Antibody Fv design against peptidyl-prolyl cis-trans isomerase C

The binder, an antibody Fv, covers a loop-rich surface of peptidyl-prolyl cis-trans isomerase C from Poriferisphaera corsica, where hydrophobic side chains lie among acidic and polar ones. However plausible they look, all structures and binding effects here are predictions, not measurements.

Target sequence: MARAVASHILVSTEAEALELKKEIDAGVSSFADLAKQKSQCPSGRAGGSLGEFGQGDMVPEFDAVVFGDIELGKVSEPVKTQFGYHLLIVEKRIG

Starting design: VH: QVQLVQSGAEVAKPGTSVKLSCKASGYTSSEGLVQWVKQRPGQGLEWIGTILPAADMTGYAQKFQGKATLTADKSSKTVYMHLSSLASEDSAVYYCARTYFRDDYSLEYWGQGTSVTVSS VL: DIVMTQSHLSMSTSLGDPVSITCKASQDIDDKLAWYQQKPGQSPRRLIYSASTRDIGVPDRFTGSGAGTDFTFTISSVQAEDLAVYYCQQYYSIPNTFGGGTKLEIK

Computed backbone of the complex, before any changes:
């Protein structure tokens, strides 16, 4: 039973998500700080933390990234869901 | 097998509020996506909004912004919908439904519905 | 919002005959469409998702087709238990709007 610890930033547009990813990748801002400043999700107040969750607890687009091949600590490409555009970072995979 | 059990019928006066519940049981995550649908007597289905408890995310149809508020208690596998400022047009059956995640947000499992009647 | 239009409010058919119900989206929704059956006094039941995928336990006589904006739901041979209202719903984007419903009646 696969589980993971991850964080995300939710914004309205792909362009905004790409801009934030550039800032994080360039070291201009941290993921957590941008989550607090920009994320439209309440989890932004906690630096974007989603805590621990199991495969299937989120939406399929999250599972594809979180339980896929992305390197721990690497910020994903923008992920579109019905809620908007997300940047994801996987902190830990369990099991 | 997922089962969604909704709270009992409500009778309320105009201007008051009501809080409906939808509890999941069976083999499923308490943190999965739950959606709410309204159906007035003799009328069609109307999408209200959605909640993803695992990410504490909500989305609403514009018509229900300010009218409906979705919250969740993950420990009890229960989602709630609060309806505020009740009026006669809020008299309806309210369904909760769960989305199956095979690349699909369609509504696989439905609760039995909760009737809300707003009367003077 | 994406508007889902079912042009017929009701349709009348004979037992054993085929029937087709249409649903049109106001914009391209790819295949993100489901069909639901609602019998009197009951909750809706999903029959078809992803435009053409039959849900588990749904009889073969129920089929769905289409993509983009034009979708069709077909019952190849209508049975007495198929009397219901049929709804389409898009889930391409929030709000996940429903069509107005098509009531199937049997002569």
């Amino acid at each position: 039973m696969a589980r993971a610890v991850a964080s995300h930033i939710l914004v309205s547009t792909e362009a905004e998500a790409l801009e934030l990813k550039k800032e994080i990748d360039a070291g201009v801002s941290s993921f957590a700080d941008l989550a607090k400043q920009k994320s439209q999700c309440p989890s932004g107040r906690a630096g974007g933390s989603l805590g621990e969750f199991g495969q299937g607890d989120m939406v399929p687009e999250f599972d594809a990234v979180v339980f896929g091949d992305i390197e721990l600590g690497k910020v994903s490409e923008p992920v579109k869901t019905q809620f908007g555009y997300h940047l994801l970072i996987v902190e830990k995979r369990i099991g | 097998q997922v089962q969604l059990v909704q709270s009992g019928a409500e009778v309320a006066k105009p201007g008051t509020s009501v809080k409906l519940s939808c509890k999941a049981s069976g083999y499923t995550s308490s943190e999965g996506l739950v959606q709410w649908v309204k159906q007035r007597p003799g009328q069609g289905l109307e999408w209200i909004g959605t909640i993803l408890p695992a990410a504490d995310m909500t989305g609403y149809a514009q018509k229900f912004q300010g009218k409906a508020t979705l919250t969740a208690d993950k420990s009890s596998k229960t989602v709630y919908m609060h309806l505020s400022s009740l009026a006669s047009e809020d008299s309806a059956v309210y369904y909760c439904a769960r989305t199956y995640f095979r690349d699909d947000y369609s509504l696989e499992y439905w609760g039995q519905g909760t009737s809300v009647t707003v009367s003077s | 919002d994406i508007v889902m239009t079912q042009s017929h409010l009701s349709m009348s058919t004979s037992l054993g005959d085929p029937v087709s119900i249409t649903c049109k989206a106001s914009q391209d929704i790819d295949d993100k469409l489901a069909w639901y059956q609602q019998k009197p006094g009951q909750s809706p039941r999903r029959l078809i998702y992803s435009a053409s995928t039959r849900d588990i336990g749904v009889p073969d006589r129920f089929t769905g087709s289409g993509a983009g904006t034009d979708f069709t739901f077909t019952i190849s041979s209508v049975q007495a238990e198929d009397l219901a209202v049929y709804y389409c719903q898009q889930y391409y984007s929030i709000p996940n709007t429903f069509g107005g419903g098509t009531k199937l009646e049997i002569k």

Numbering is sequential along each chain. Binder residues are labelled heavy or light. Each step is compared with the parent, the best design so far.

Step 1. With heavy Ser29Gly, Leu52Trp and Met57Val plus light Ile94Ser, the predicted grip on the target is looser than before. In the parent, heavy Leu52 rests on target Met58, heavy Met57 lies against target Cys41, Phe83 and His86, and light Ile94 meets target Gln82. The variant cannot be placed reliably. Reshaping so much contact surface may spoil the fit, but no single swap can be blamed.

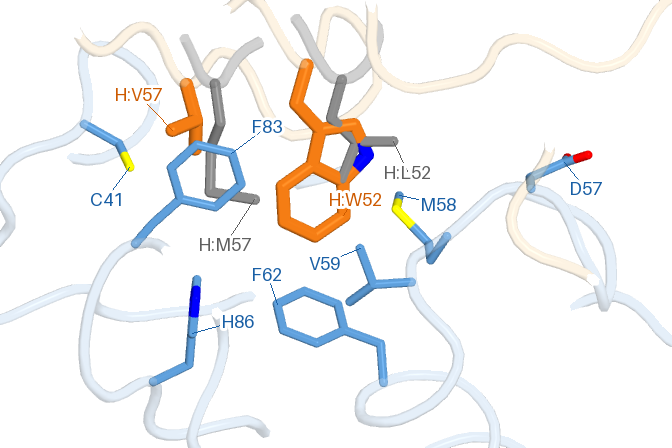
Heavy Leu52Trp and Met57Val near target Cys41, Met58, Phe83 and His86, with old side chains gray, new ones orange and target residues blue. Here and below, any dashes link polar atoms that lie close in one sampled model; the text goes by what most predictions agree on, which may be fewer bonds.

Step 2. Summary for light Ile94Gly and Asn96Ser: a neutral change in predicted binding. Light Gly94 only grazes target Gln82, and light Ser96 loses the faint contact asparagine had there. Heavy Glu31 and Ala54 slip off target Asp57, while light Ser93 gains a hydrogen bond to target Lys80, which may compensate. The parent stays.

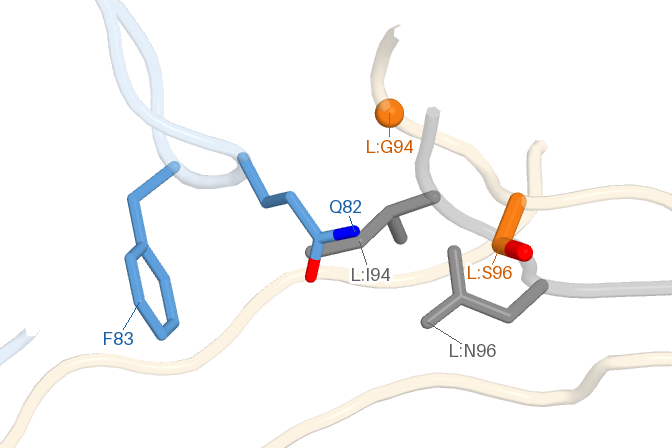
Light Ile94Gly and Asn96Ser with target Gln82 and Phe83.

Step 3. Modeling suggests that, upon heavy Asp56Ala and Met57Tyr, the binder loses a great deal of affinity. These CDR-H2 positions had covered target Pro42, Cys41, Phe83 and His86, and no trustworthy pose remains. Flexible methionine may fit this spot in a way that neither a rigid ring nor the short valine of step 1 can, though neither swap is tested alone.

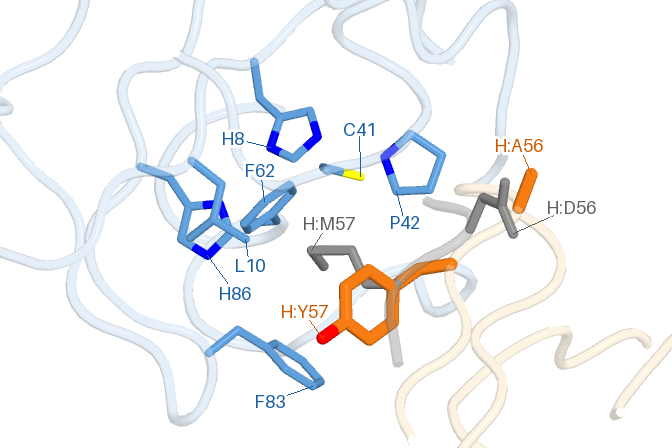
Heavy Met57Tyr and Asp56Ala near target Cys41, Pro42, Phe83 and His86.

Step 4. The light Tyr91Trp and Asn96Tyr change seems to do nothing to predicted binding. The backbone hydrogen bond from light position 91 to target Gln82 disappears, and light Tyr96 merely brushes that residue. Elsewhere, heavy Arg102 settles against target Gly56 and Pro60, and heavy Glu31 no longer crowds the like charge of target Asp57. Gains and losses may cancel, and the parent stays.

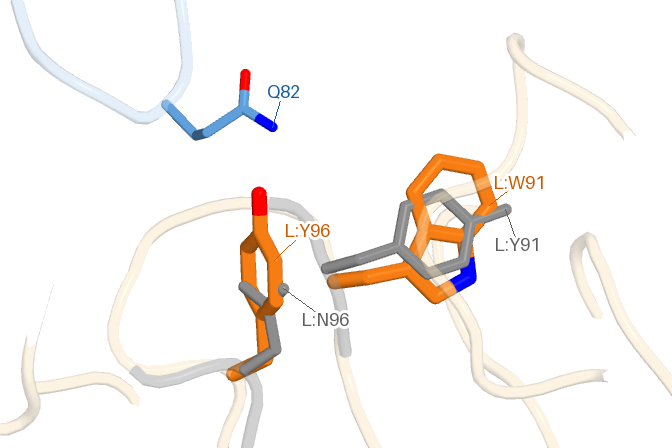
Light Asn96Tyr and Tyr91Trp with target Gln82.

Step 5. With heavy Ala54His and Gly59Asp, the predicted grip is far looser than before. Heavy Ala54 had nestled against target Asp57 and Met58, with heavy Gly59 just reaching target Phe83. The variant has no dependable pose. A ring may be too bulky for the first site, or a carboxylate unwelcome beside phenylalanine at the second.

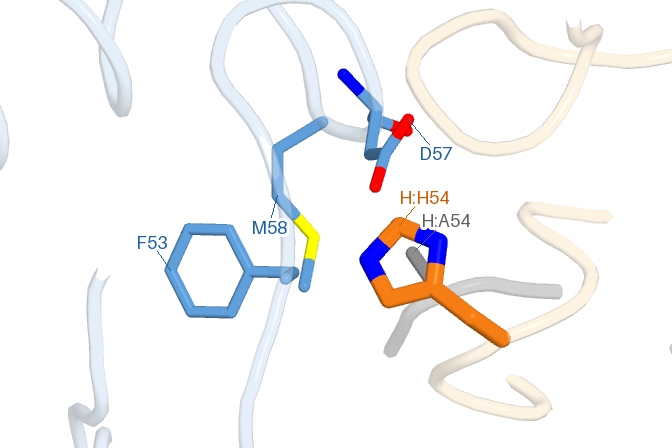
Heavy Ala54His, laid onto the parent's pose, near target Phe53, Asp57 and Met58.

Step 6. Summary for heavy Glu31Asn and Arg102Glu: a predicted improvement. Heavy Glu31 in CDR-H1 had pressed a negative charge against target Asp57, whereas neutral asparagine makes no lasting contact. Heavy position 102 has none before or after. Relief of repulsion is a plausible reason, although the swaps are not separated. Both carry forward in the new parent.

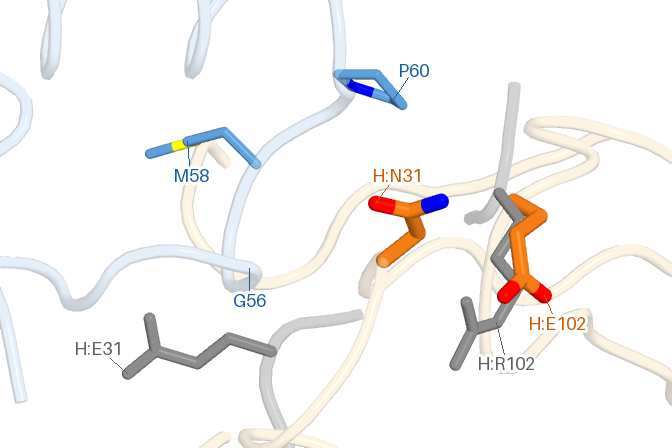
Heavy Glu31Asn and Arg102Glu, with the old binder laid onto the new pose, near target Gly56, Met58 and Pro60.

Step 7. Modeling suggests that, upon heavy Ser30Gln and Leu33Phe, the binder loses affinity. Heavy Leu33 had lain against target Phe83, but the larger ring only skims target Gln82, and heavy Gln30 hardly reaches target Asp57. Light Asn96 replaces the light Tyr91 backbone as a hydrogen-bond partner of target Gln82. The lost hydrophobic contact is the likelier cost.

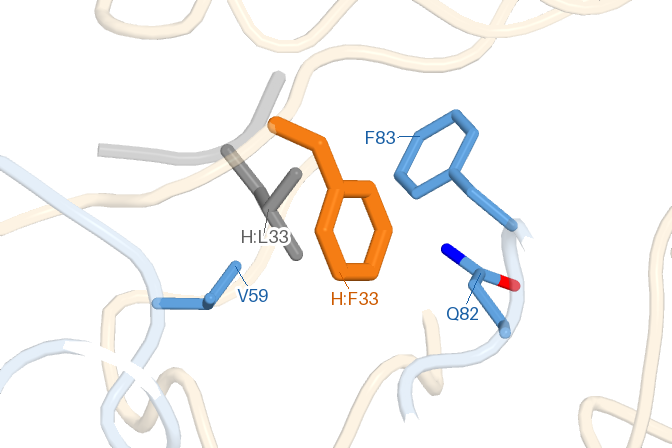
Heavy Leu33Phe with target Val59, Gln82 and Phe83.

Step 8. The combination of heavy Ala54Pro and Tyr105Asp with light Tyr92Phe and Ser93Arg seems to hurt predicted binding. Heavy Pro54 keeps alanine's contacts, and light Phe92 stays peripheral. Heavy Tyr105 had touched target Val59 and Gln82 and hydrogen-bonded to target Glu61, where aspartate now brings a like charge. Light Arg93 similarly approaches positive target Lys80, and heavy Leu52 leaves target Phe83. Repulsion at either charged site could contribute.

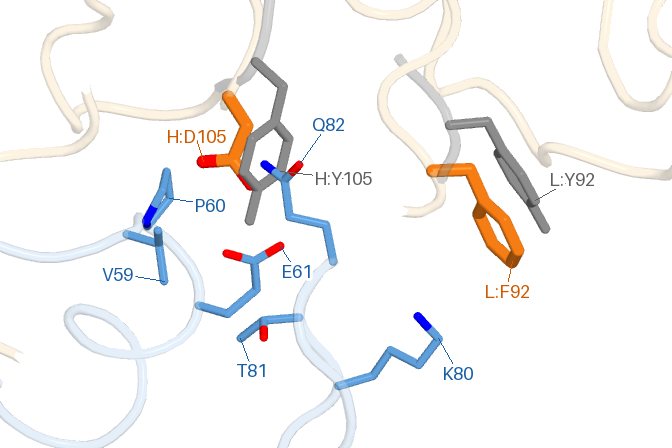
Heavy Tyr105Asp and light Tyr92Phe near target Val59, Glu61, Lys80 and Gln82.

Step 9. With heavy Asn31Gln, Leu33Val and Asp104Asn plus light Tyr92Val, the predicted grip is no tighter or looser than before. Heavy Val33 preserves the contact with target Phe83, suggesting that a smaller aliphatic side chain suffices. The other new residues touch the target only lightly, and light Asn96 gains a hydrogen bond to target Gln82. The parent stays.

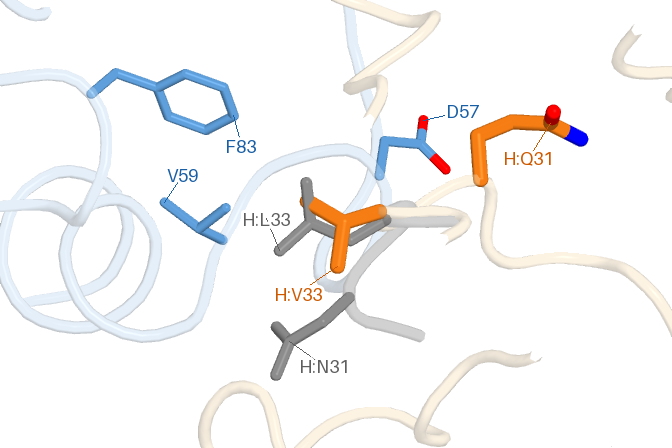
Heavy Asn31Gln and Leu33Val, with the old binder laid onto the new pose, near target Asp57, Val59 and Phe83.

Step 10. Summary for heavy Asp56Glu and Asp104Leu with light Tyr92Phe and Asn96Asp: a predicted setback. Heavy Glu56 sits more fully on target Pro42, heavy Leu104 covers target Val59 and Pro60, and light Asp96 hydrogen-bonds to target Gln82. Light Phe92 gives up only a faint touch on that glutamine. These mostly added contacts do not explain the loss.

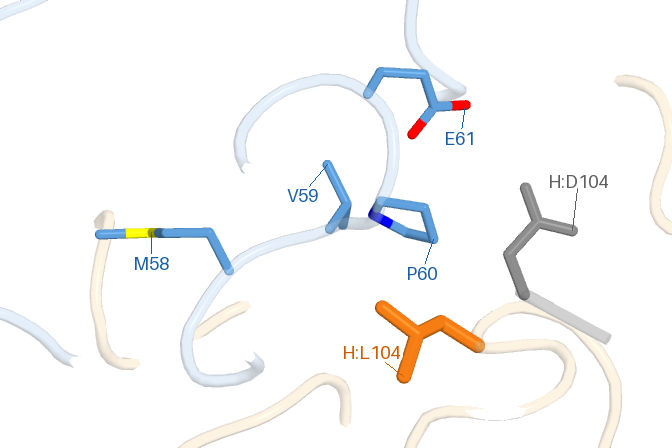
Heavy Asp104Leu with target Val59, Pro60 and Glu61.

Step 11. Modeling suggests that, upon heavy Leu52Lys and Asp56Phe, the binder loses affinity sharply. In the parent, heavy Leu52 sits among target Met58, Val59 and Phe83, while heavy Asp56 only grazes target Pro42. No reliable pose emerges. Burying a charge among hydrophobic side chains is probably costly, though the new phenylalanine may share the blame.

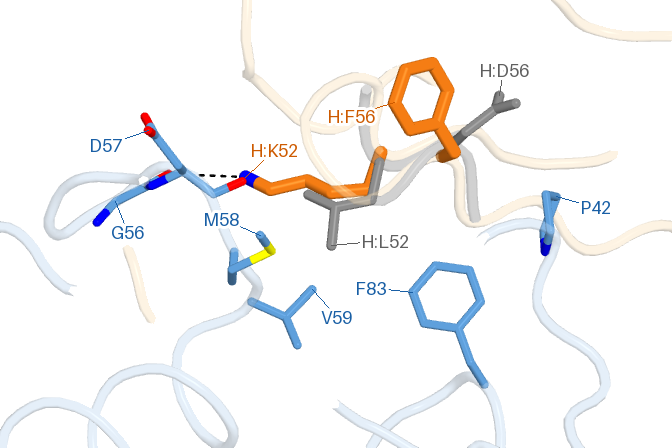
Heavy Leu52Lys and Asp56Phe near target Pro42, Met58, Val59 and Phe83.

Step 12. The heavy Leu33Ser and Tyr105His change seems to hurt predicted binding badly. Small, polar heavy Ser33 loses target Phe83. Heavy His105 still meets target Val59 and Gln82 but lacks tyrosine's hydrogen bond to target Glu61. Target Gln82 also trades its bond to light Tyr91 for one to light Asn96. Either swap could matter, and the loss at heavy position 33 echoes step 7.

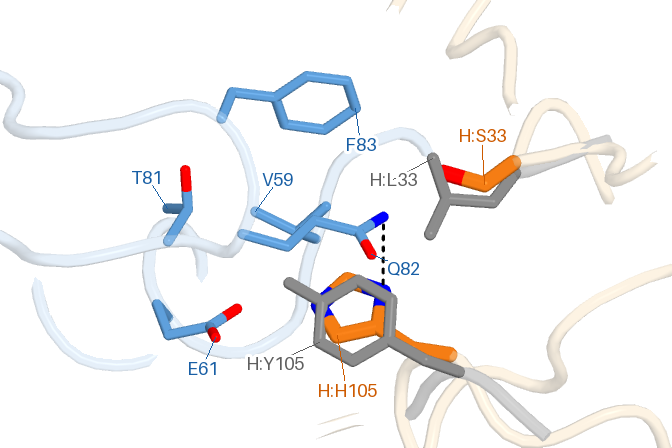
Heavy Tyr105His and Leu33Ser near target Val59, Glu61, Gln82 and Phe83.

Step 13. With heavy Leu52Arg and light Tyr92Trp, the predicted grip is much looser than before. The variant's placement is too uncertain to assign contacts. Light Tyr92 had only brushed target Gln82, so suspicion falls on heavy position 52. Tryptophan, lysine and arginine there all accompany a lost pose, consistent with a snug hydrophobic site suited to leucine.

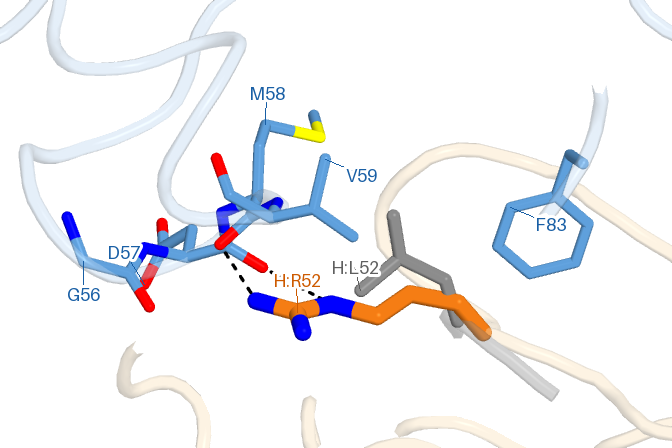
Heavy Leu52Arg near target Met58, Val59 and Phe83.

Step 14. Summary for heavy Leu33Glu, Thr50Ser and Ala55Leu with light Tyr92Asp: a setback in predicted binding. Heavy Leu55 extends from target Met58 to His8, Leu50 and Phe62, and heavy Glu33 hydrogen-bonds to target Gln82, while light Asp92 stays marginal. However, heavy positions 33 and 50 no longer sit firmly on target Phe83. Heavy Leu52, Ala54 and Met57 also lose target Met58, Asp57 and His86, respectively. The new contacts apparently cannot repay this disruption.

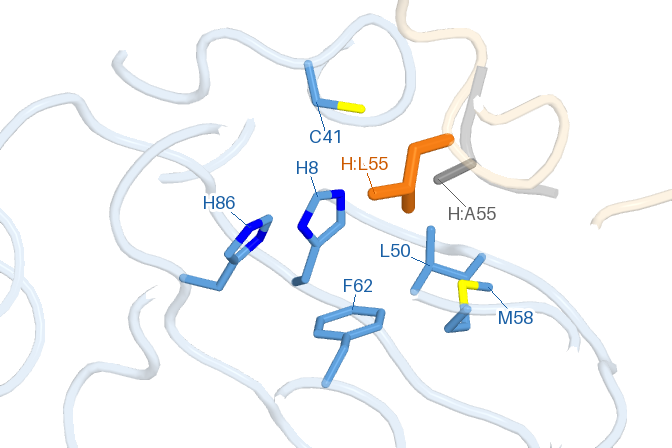
Heavy Ala55Leu with target His8, Leu50, Met58 and Phe62.

Step 15. Modeling suggests that, upon heavy Thr28Ile and Thr99Ile, the binder gains a great deal of affinity. Neither position holds a steady target contact before or after, so the effect is probably indirect, perhaps through the shapes of CDR-H1 and CDR-H3. Heavy Tyr105 releases target Val59, Glu61 and Gln82. Instead, heavy Phe101 meets target Pro60, light Lys32 forms a salt bridge with target Glu61, and the light Tyr92 backbone hydrogen-bonds to target Lys80. Both swaps carry forward.

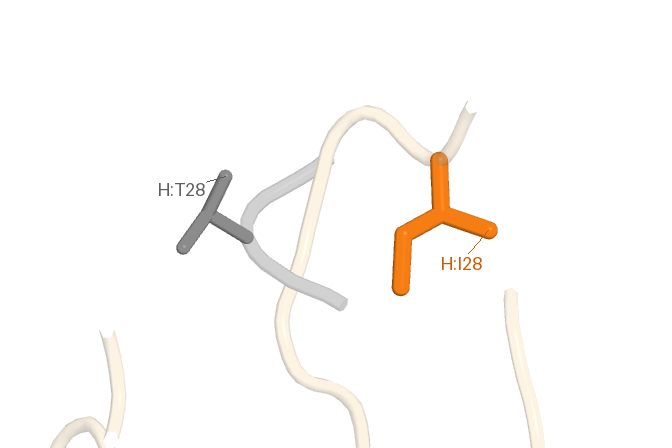
Heavy Thr28Ile, with the old binder laid onto the new pose and no target residue close enough to draw.

Step 16. The combination of heavy Asp103Glu, Ser106Leu and Leu107Arg with light Ile29Val seems to help predicted binding. Only heavy Leu106 makes steady contact, laying a hydrophobic side chain on target Pro60 where serine had no hold. Heavy Ser30 and Gly32 also gain hydrogen bonds to the backbone of target Gln55, Gly56 and Asp57. Both gains may contribute, but no swap is isolated. All are kept.

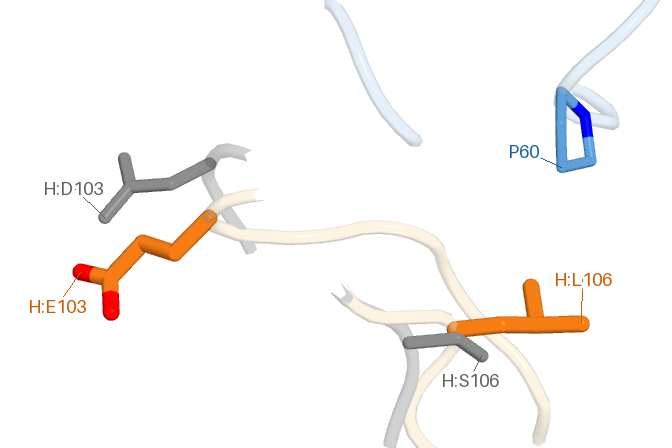
Heavy Ser106Leu and Asp103Glu with target Pro60.

The step 16 design is the best overall, predicted to bind far better than the start and with a confidently modelled interface. It carries heavy Thr28Ile, Glu31Asn, Thr99Ile, Arg102Glu, Asp103Glu, Ser106Leu and Leu107Arg, plus light Ile29Val.

Final design: VH: QVQLVQSGAEVAKPGTSVKLSCKASGYISSNGLVQWVKQRPGQGLEWIGTILPAADMTGYAQKFQGKATLTADKSSKTVYMHLSSLASEDSAVYYCARIYFEEDYLREYWGQGTSVTVSS VL: DIVMTQSHLSMSTSLGDPVSITCKASQDVDDKLAWYQQKPGQSPRRLIYSASTRDIGVPDRFTGSGAGTDFTFTISSVQAEDLAVYYCQQYYSIPNTFGGGTKLEIK

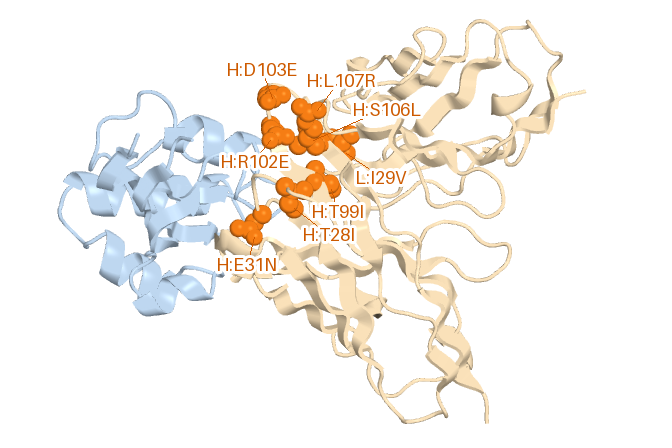
The whole final complex, with the target pale blue, the binder pale orange and side chains that differ from the start as orange spheres.

The predictions favor closely fitting, uncharged cover over target Met58 and Phe83: leucine or valine at heavy 33, along with heavy Thr50, Leu52 and Met57, and compact residues at heavy 54 and 55. Beside target Asp57 they favor a neutral polar residue such as heavy Asn31, which hydrogen-bonds to it in the final model while neighboring CDR-H1 residues engage the target backbone.

Around this core, the best model places heavy Leu106 on target Pro60, pairs light Lys32 with target Glu61, and uses the backbones of light Tyr92 and Ile94 to bond to target Lys80 and Gln82. It also keeps the isoleucines at heavy 28 and 99, which arrive together with the largest predicted gain despite making no steady contact.

Although the swaps were always tested in groups, the predictions argue against charge or extra bulk at heavy 52, replacing heavy Met57, polar or aromatic residues at heavy 33, and like charges facing target Asp57, Glu61 or Lys80. They also disfavor adding contacts at the rim at the expense of the cover on target Met58 and Phe83.